Biochemist: A glutamate stands out on this target, sitting on a strand just before a loop that carries an arginine. The protein is a PaaI family thioesterase from the Terrabacteria group.

Its sequence is: MECTTRMQQLQEEYKNDRFATNAGCKIVEVCADKVICEMPVSDQLLNAHGGIMGGAIFTLADFTFAIAANLGGIPSVAIECNIRYYAAAKGSKLIATCTTDKEGRHLGHYTVDISDDTGKKIAGYTAIAYHNH

The starting minibinder is: GEYEKYVKSYKFEENDLTARVEIYVEVDDDDEKDAIADEIFKEALKELRKSFDGIVKLQFFDYKSGDWIVTYQAQWKSDDPDDYTANKYN

This is the structural model for those sequences.
């Protein structure tokens, strides 16, 4: 898949997104129809009860969404983001898949599905980006 | 191509991963805008493949009003310029 050859170019650019990359977010695939990122479960992401902090899950979703929203190079900002947390992760990493729901002149609408590496559905995220043409 | 007569202007920006094209069209019959955009999109992809092989985002706008018509986001699956997947948003 040609998507994987493009991923390496983006990974170097997104190293400067330090909050997300220091948390362990990394790009897996960038395609016309989807963007996939992952984040290993590390001890520094855990809350006091041993589960992954909700903010870390949000960070992975937001990182993935930002890549999708900035395809094409138009300066873009998030104007609305929502997340729902369905379950605690059981696996060793989280996988985020972003798809585009609508893409107009100024507004893009995106969904990010977060699962763990056992296939368990962990969270659902939606966002709206504003494109500054 | 046959459908280039509807194109009044366009804007093109490219980086290593993506090519973004804004296409401004003038079509008298609003009911035909979508079908004409589909044909211009196909012609544009064939032309772009000659010099680019990444992700393509094409957005169509009404030339007079500036109103957004449709967005395509596409990717070739091989060296064949007709061998691609595309998502359409309207």
């Amino acid at each position: 898949m040609e998507c994987t050859t493009r991923m390496q170019q983006l990974q170097e650019e997104y190293k400067n997104d330090r909050f997300a990359t220091n948390a362990g977010c990394k790009i897996v695939e960038v395609c016309a129809d989807k963007v996939i990122c992952e984040m290993p479960v590390s001890d520094q992401l855990l809350n006091a009860h041993g589960g992954i902090m909700g903010g870390a899950i949000f960070t992975l979703a937001d990182f993935t969404f930002a890549i999708a929203a900035n395809l094409g190079g138009i300066p873009s900002v998030a104007i609305e983001c929502n997340i729902r947390y369905y379950a605690a992760a059981k696996g060793s990493k989280l996988i985020a898949t972003c798809t585009t729901d609508k893409e107009g002149r100024h507004l893009g609408h995106y969904t990010v599905d977060i699962s763990d590496d056992t296939g368990k559905k962990i969270a659902g995220y939606t966002a709206i980006a504003y494109h500054n043409h | 191509g046959e459908y280039e007569k509807y194109v009044k202007s366009y804007k093109f920006e490219e980086n290593d991963l993506t090519a973004r094209v804004e296409i401004y069209v003038e079509v008298d019959d609003d009911d035909e805008k979508d079908a004409i955009a589909d044909e211009i999109f196909k012609e544009a992809l064939k032309e772009l493949r000659k010099s680019f092989d990444g992700i393509v985002k094409l957005q169509f706008f009404d030339y007079k009003s500036g109103d957004w018509i449709v967005t395509y986001q596409a990717q070739w699956k091989s060296d064949d310029p007709d061998d691609y997947t595309a998502n359409k948003y309207n």

Structural biologist: That is the target's Glu103, and it faces the binder's sheet. Every structure and binding outcome we discuss is computed rather than measured.

Biochemist: Take T18M/I55L/Q73K. The binder's Thr18 touches target Leu71, Ile55 rests on target Val30, Cys31 and Ala32, and Gln73 hydrogen-bonds to that alanine's backbone. Is this an upgrade?

Structural biologist: Yes, a predicted upgrade, and it becomes the template. Met18 reaches target Gly72 as well as Leu71, while Leu55 covers Cys31 and Ala32. Lys73 forms a salt bridge with target Glu103 and a hydrogen bond to Thr100. That charge pairing plausibly helps, though the substitutions share the credit.

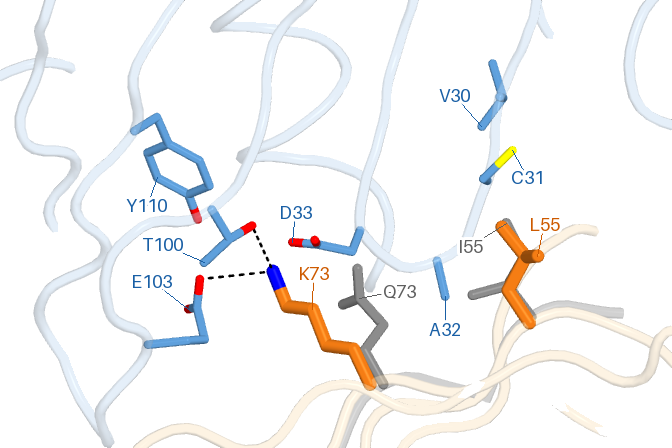
I55L and Q73K near target Cys31, Ala32 and Glu103, with old side chains gray, new ones orange and target residues blue. Throughout, dashed lines are the polar contacts of just the one model drawn; only those that persist from model to model count as bonds in the text.

Biochemist: In R20Q/K73F, Arg20 lies against target Gly72 and Ile74, bonding to the glycine's backbone, and Lys73 pairs with Glu103. Does binding improve on the template?

Structural biologist: No, predicted binding declines sharply, with no reliable placement of the binder. Phenylalanine can supply neither the lysine's charge nor its hydrogen bond, which may be why.

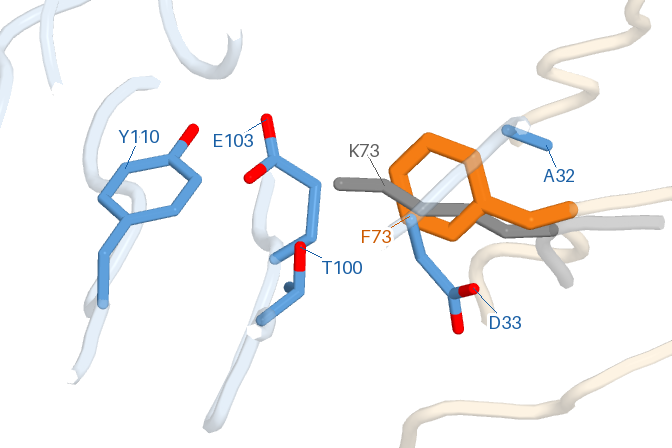
K73F beside target Ala32, Thr100 and Glu103.

Biochemist: R20Q/K57F/Q75E changes that arginine again, plus Lys57, which also pairs with target Glu103, and Gln75, which bonds to the backbone of target Ala32. Does it at least match the template?

Structural biologist: No, it is predicted to fall far short, and its docking is uncertain. Removing a positive charge and adding a negative one probably suits the area around target Glu103 and Asp33 poorly.

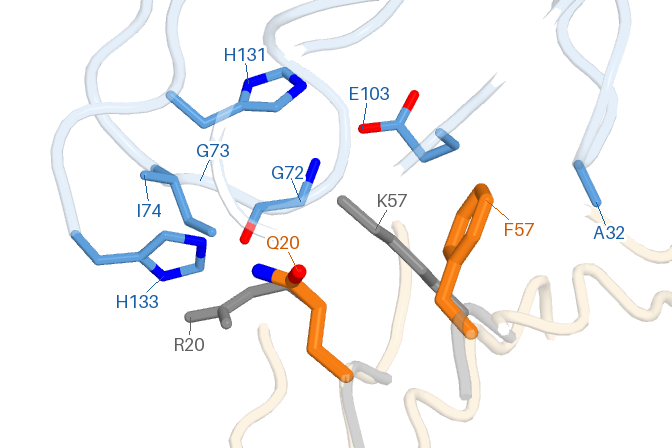
R20Q and K57F laid onto the template's pose, near target Gly72, Ile74 and Glu103.

Biochemist: With D16N/K73A, Asp16 only grazes target Arg6 and Gln9, while Lys73 engages Thr100 and Glu103. What happens to the bound state?

Structural biologist: It is destabilised in the prediction. Asn16 makes a backbone hydrogen bond to target Arg6, but Ala73 touches only Ala32. The missing lysine contacts are the likelier cause.

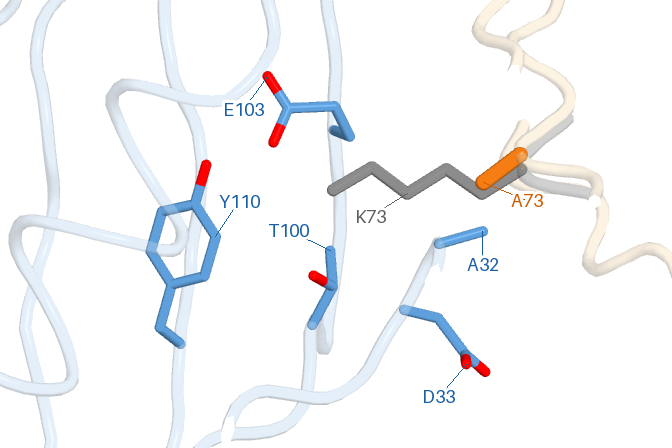
K73A beside target Ala32, Thr100 and Glu103.

Biochemist: R20L/F61L replaces the arginine over target Gly72 and Ile74, and the phenylalanine against target Arg105. Is it predicted to be the better binder?

Structural biologist: Yes, predicted better, so it is the new template. Both leucines keep those neighbours, although the hydrogen bond to Gly72 goes. The binder's Gln59 and Trp68 gain contacts with Arg105. Leucine may suit the nonpolar patch at Ile74, and the smaller side chain at 61 may give Arg105 room, but their effects cannot be separated.

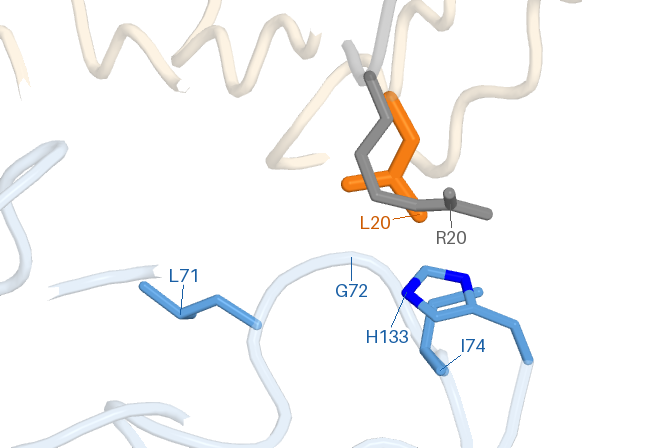
R20L beside target Gly72 and Ile74.

Biochemist: Now D16G/E22D/D53T. In this template Asp16 hydrogen-bonds to target Arg6 and Gln9, Glu22 pairs with Arg105, and Asp53 pairs with Arg6. An upgrade?

Structural biologist: Yes, the prediction makes it an upgrade, and it takes over as template. Asp22 keeps the salt bridge, Gly16 and Thr53 hardly reach the target, and the binder's Asn15 gains a hydrogen bond to the backbone of target Leu71. Glycine might let that loop settle differently, but the contacts do not really explain the gain.

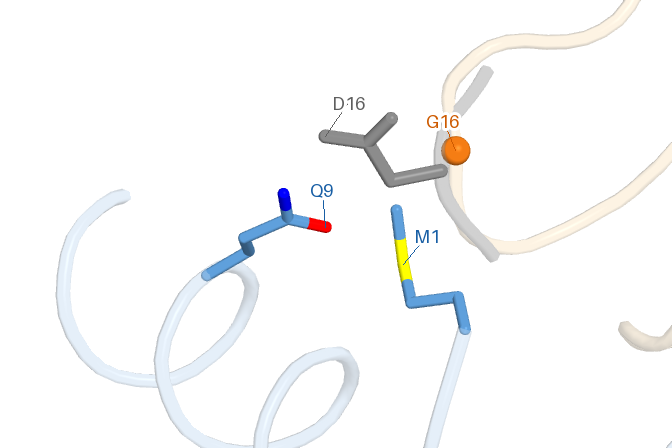
D16G near target Met1 and Gln9.

Biochemist: N15E/M18F/K73F alters that asparagine, the methionine on target Leu71 and Gly72, and the lysine at Glu103. Is binding improved?

Structural biologist: No, computed binding drops steeply, and no dependable pose emerges. Besides losing the lysine, it introduces glutamate, which cannot donate a hydrogen bond to a backbone carbonyl. Either could contribute.

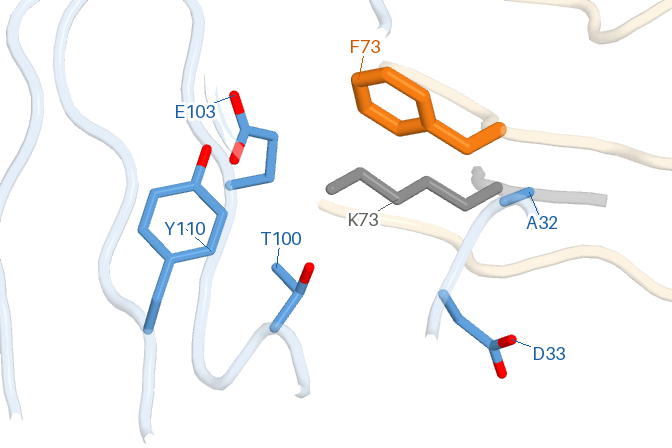
K73F near target Asp33, Thr100 and Glu103.

Biochemist: In Q59R/K73R, Gln59 hydrogen-bonds to target Arg105 and the backbone of Gly104, and Lys73 bridges to Glu103. Does this mutant reach the template's level?

Structural biologist: No, it misses by a wide margin in the prediction, without a trustworthy pose. Position 73 stays positive, but arginine is bulkier, and Arg59 could repel target Arg105.

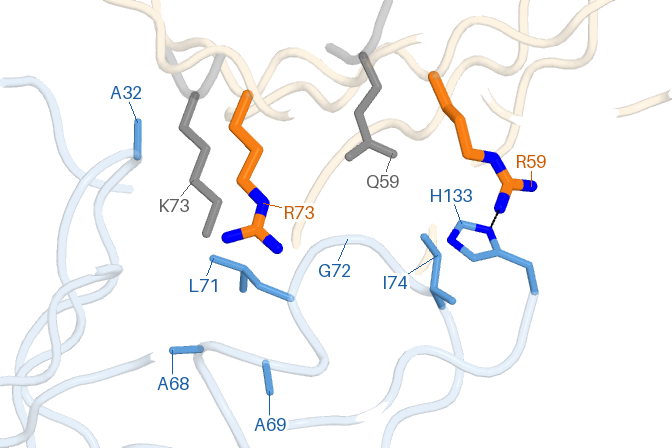
Q59R and K73R with target Ala32, Leu71, Gly72, Ile74 and His133.

Biochemist: What about K57I/L61F/N87Q? Lys57 pairs with target Glu103, Leu61 leans on Arg105, and Asn87 touches Asp33. How does the bound state respond?

Structural biologist: It is predicted to be strongly destabilised, with the binder's position unresolved. Earlier templates tolerate Phe61, so I suspect the lost charge at 57, though this mutant does not isolate it.

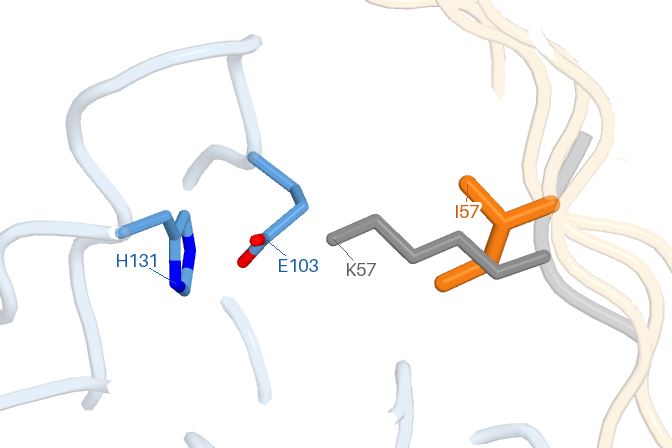
K57I beside target Glu103 and His131.

Biochemist: L20F/Q59F puts rings in place of the leucine on target Gly72 and Ile74 and the glutamine bonded to Gly104 and Arg105. A better binder?

Structural biologist: No, predicted far worse. Phe20 keeps the same neighbours, and Phe59 rests against target Arg105 and His133. The glutamine's hydrogen bonds are gone, and nonpolar contact seems a poor replacement.

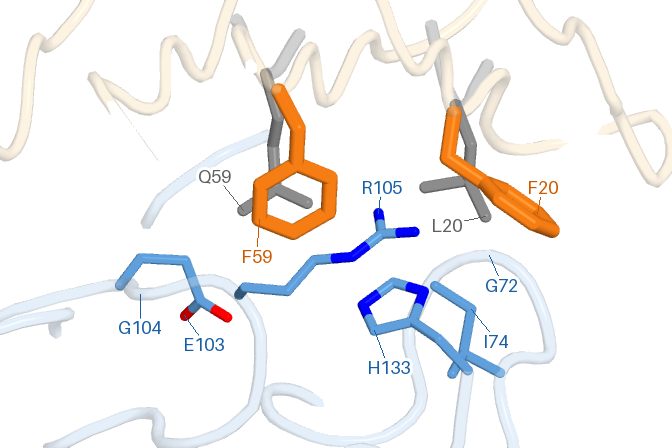
L20F and Q59F near target Gly72, Ile74, Gly104, Arg105 and His133.

Biochemist: Consider L17E/L55E/Y89E. Leu17 sits on target Arg6 and Leu10, Leu55 spans Val30 to Ala32, and Tyr89 lies along Thr100 to Glu103. Is that an upgrade?

Structural biologist: No, a large predicted downgrade, with no convincing complex. Charging these packing positions probably imposes a cost for shedding water, and Glu89 would face the target's acidic Asp101 and Glu103.

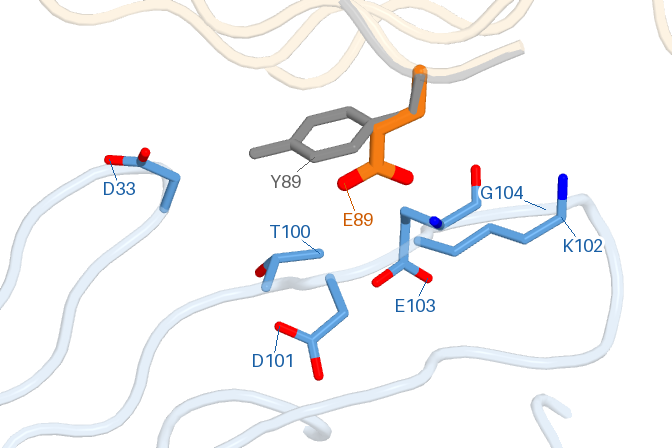
Y89E laid onto the template's pose, along target Thr100 to Gly104.

Biochemist: L55V/L61D changes the leucines on target Val30 to Ala32 and on Arg105. Does binding improve?

Structural biologist: No, it is expected to weaken greatly, and the pose is unreliable. Valine may be too short for its patch. Aspartate might pair with an arginine, but it gives up the nonpolar surface that both leucine and phenylalanine offer there.

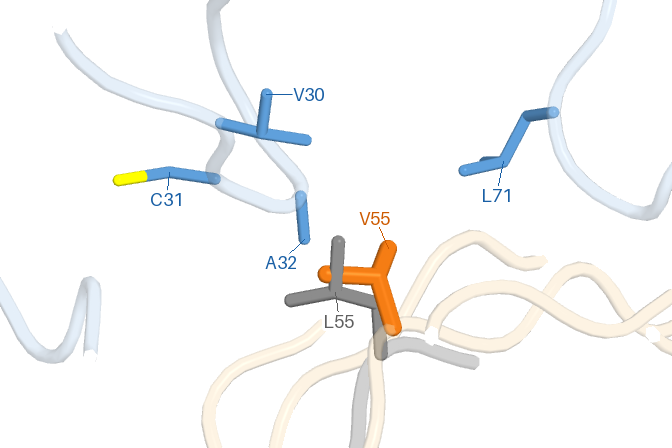
L55V beside target Val30, Cys31 and Ala32.

Biochemist: In T53V/Q59L/Y89M, Thr53 brushes target Arg6, Gln59 bonds to Gly104 and Arg105, and Tyr89 covers Thr100 to Glu103. Is it at least as good as the template?

Structural biologist: No, it is computed to fall well below. Val53 just skims target Met1, Leu59 touches Arg105 without hydrogen bonding, and Met89 reaches only Thr100. The binder's Lys11 also ends up near the like-charged Arg105. Lost bonds and reduced coverage probably both matter.

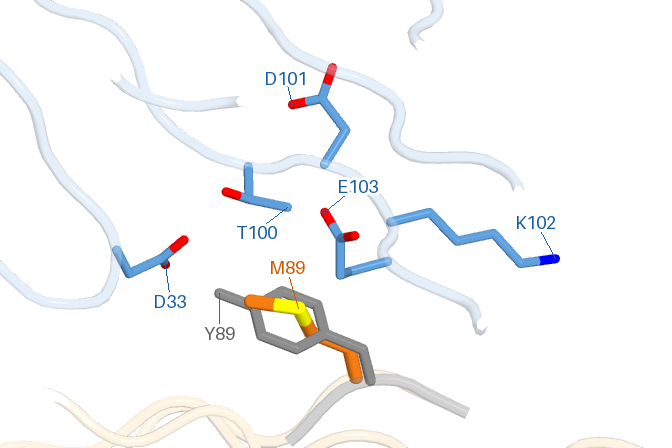
Y89M along target Thr100 to Glu103.

Biochemist: Q59R/K73H replaces the glutamine at target Gly104 and Arg105 and the lysine at Thr100 and Glu103. What is the effect on the bound state?

Structural biologist: Heavy destabilisation is predicted, with no settled arrangement. Histidine is shorter than lysine and mostly neutral, so it probably cannot sustain the salt bridge, and Arg59 again risks repulsion.

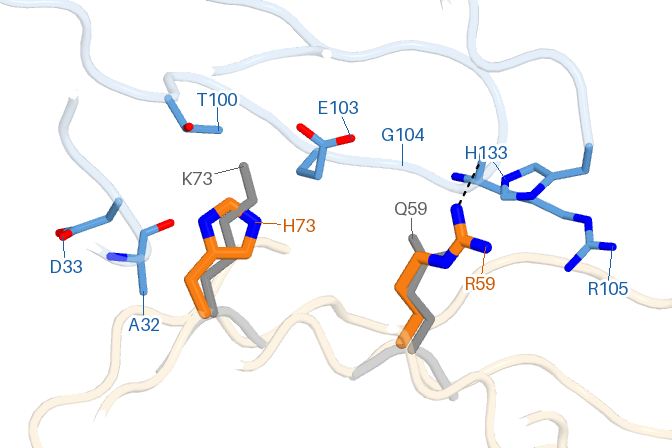
Q59R and K73H near target Thr100, Glu103, Gly104 and Arg105.

Biochemist: L55I/Q59Y restores isoleucine over target Val30 to Ala32 and swaps the glutamine bonded to Gly104 and Arg105. Is this the better binder?

Structural biologist: No, predicted worse. Ile55 touches target Cys31 and Ala32 but not Val30. Tyr59 lies against Arg105 and His133, yet its hydroxyl does not recover the glutamine's hydrogen bonds, which may account for the decline.

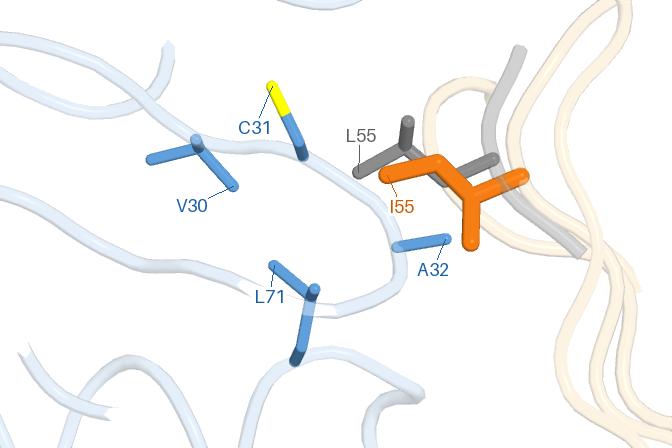
L55I beside target Val30, Cys31 and Ala32.

Biochemist: With K73F/Q75E, Lys73 engages target Thr100 and Glu103, while Gln75 touches Cys31 and bonds to the Ala32 backbone. An upgrade?

Structural biologist: No, a major downgrade in the prediction. Glu75 keeps the backbone bond and gains a salt bridge to target Arg6, but Phe73 retains only Ala32. The new charge pair apparently cannot make up for the lysine's interactions.

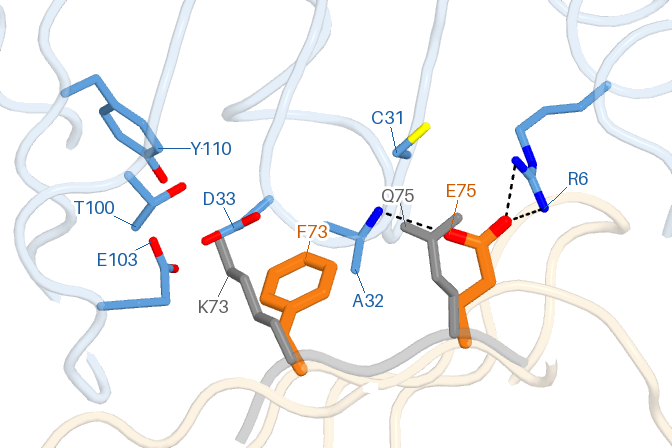
K73F and Q75E near target Arg6, Ala32, Thr100 and Glu103.

Biochemist: In G16N/S65D, Gly16 is barely in reach of target Arg6 and Gln9, and Ser65 has no consistent target contact. Does binding improve?

Structural biologist: No, predicted binding falls a long way, and the placement is uncertain. The contacts offer no explanation. Both are loop residues, so a change in backbone shape is possible.

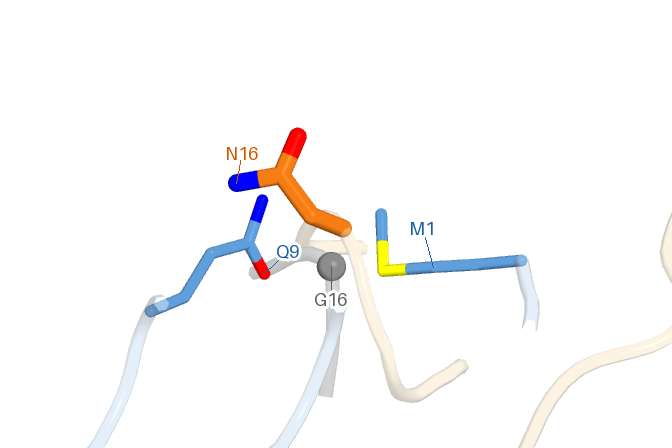
G16N laid onto the template's pose, near target Met1 and Gln9.

Biochemist: Which design comes out best overall?

Structural biologist: The template carrying D16G/T18M/L20 in place of Arg20, together with E22D/D53T/I55L/F61L/Q73K. It is predicted to bind far better than the start, with a confidently modelled interface.

Its sequence is: GEYEKYVKSYKFEENGLMALVDIYVEVDDDDEKDAIADEIFKEALKELRKSFTGLVKLQFLDYKSGDWIVTYKAQWKSDDPDDYTANKYN

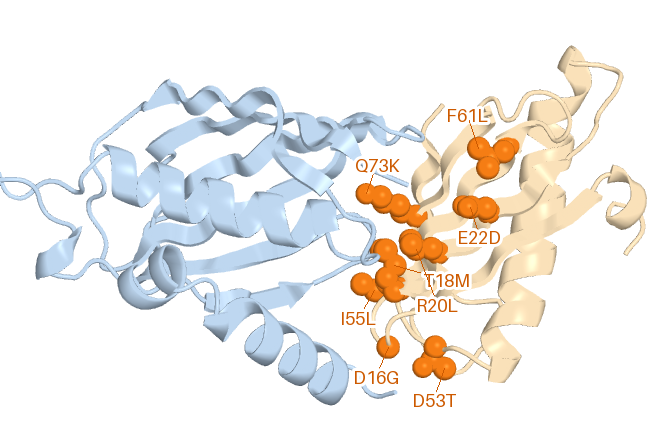
The final complex, with the target pale blue, the binder pale orange and side chains that differ from the start as orange spheres.

Biochemist: So what does this target want from a binder?

Structural biologist: The predictions favor lysines at binder positions 57 and 73 around target Glu103, with Tyr89 lying along that strand. At the target's Gly104 and Arg105, they favor a hydrogen-bonding Gln59, supported by an acidic residue at 22 and packing from Leu61 and Trp68.

They also favor aliphatic side chains elsewhere: Leu17 on target Leu10, Met18 and Leu20 around Leu71 to Ile74, and Leu55 on Val30 to Ala32. Asn15, Thr71 and Gln75 add hydrogen bonds to the target's backbone, and glycine is retained at 16.

The changes to avoid are removing the lysines, putting arginine, leucine or a ring at 59, and placing acids at the nonpolar packing positions. Every mutant changes several residues, so these predicted preferences are inferences from combinations.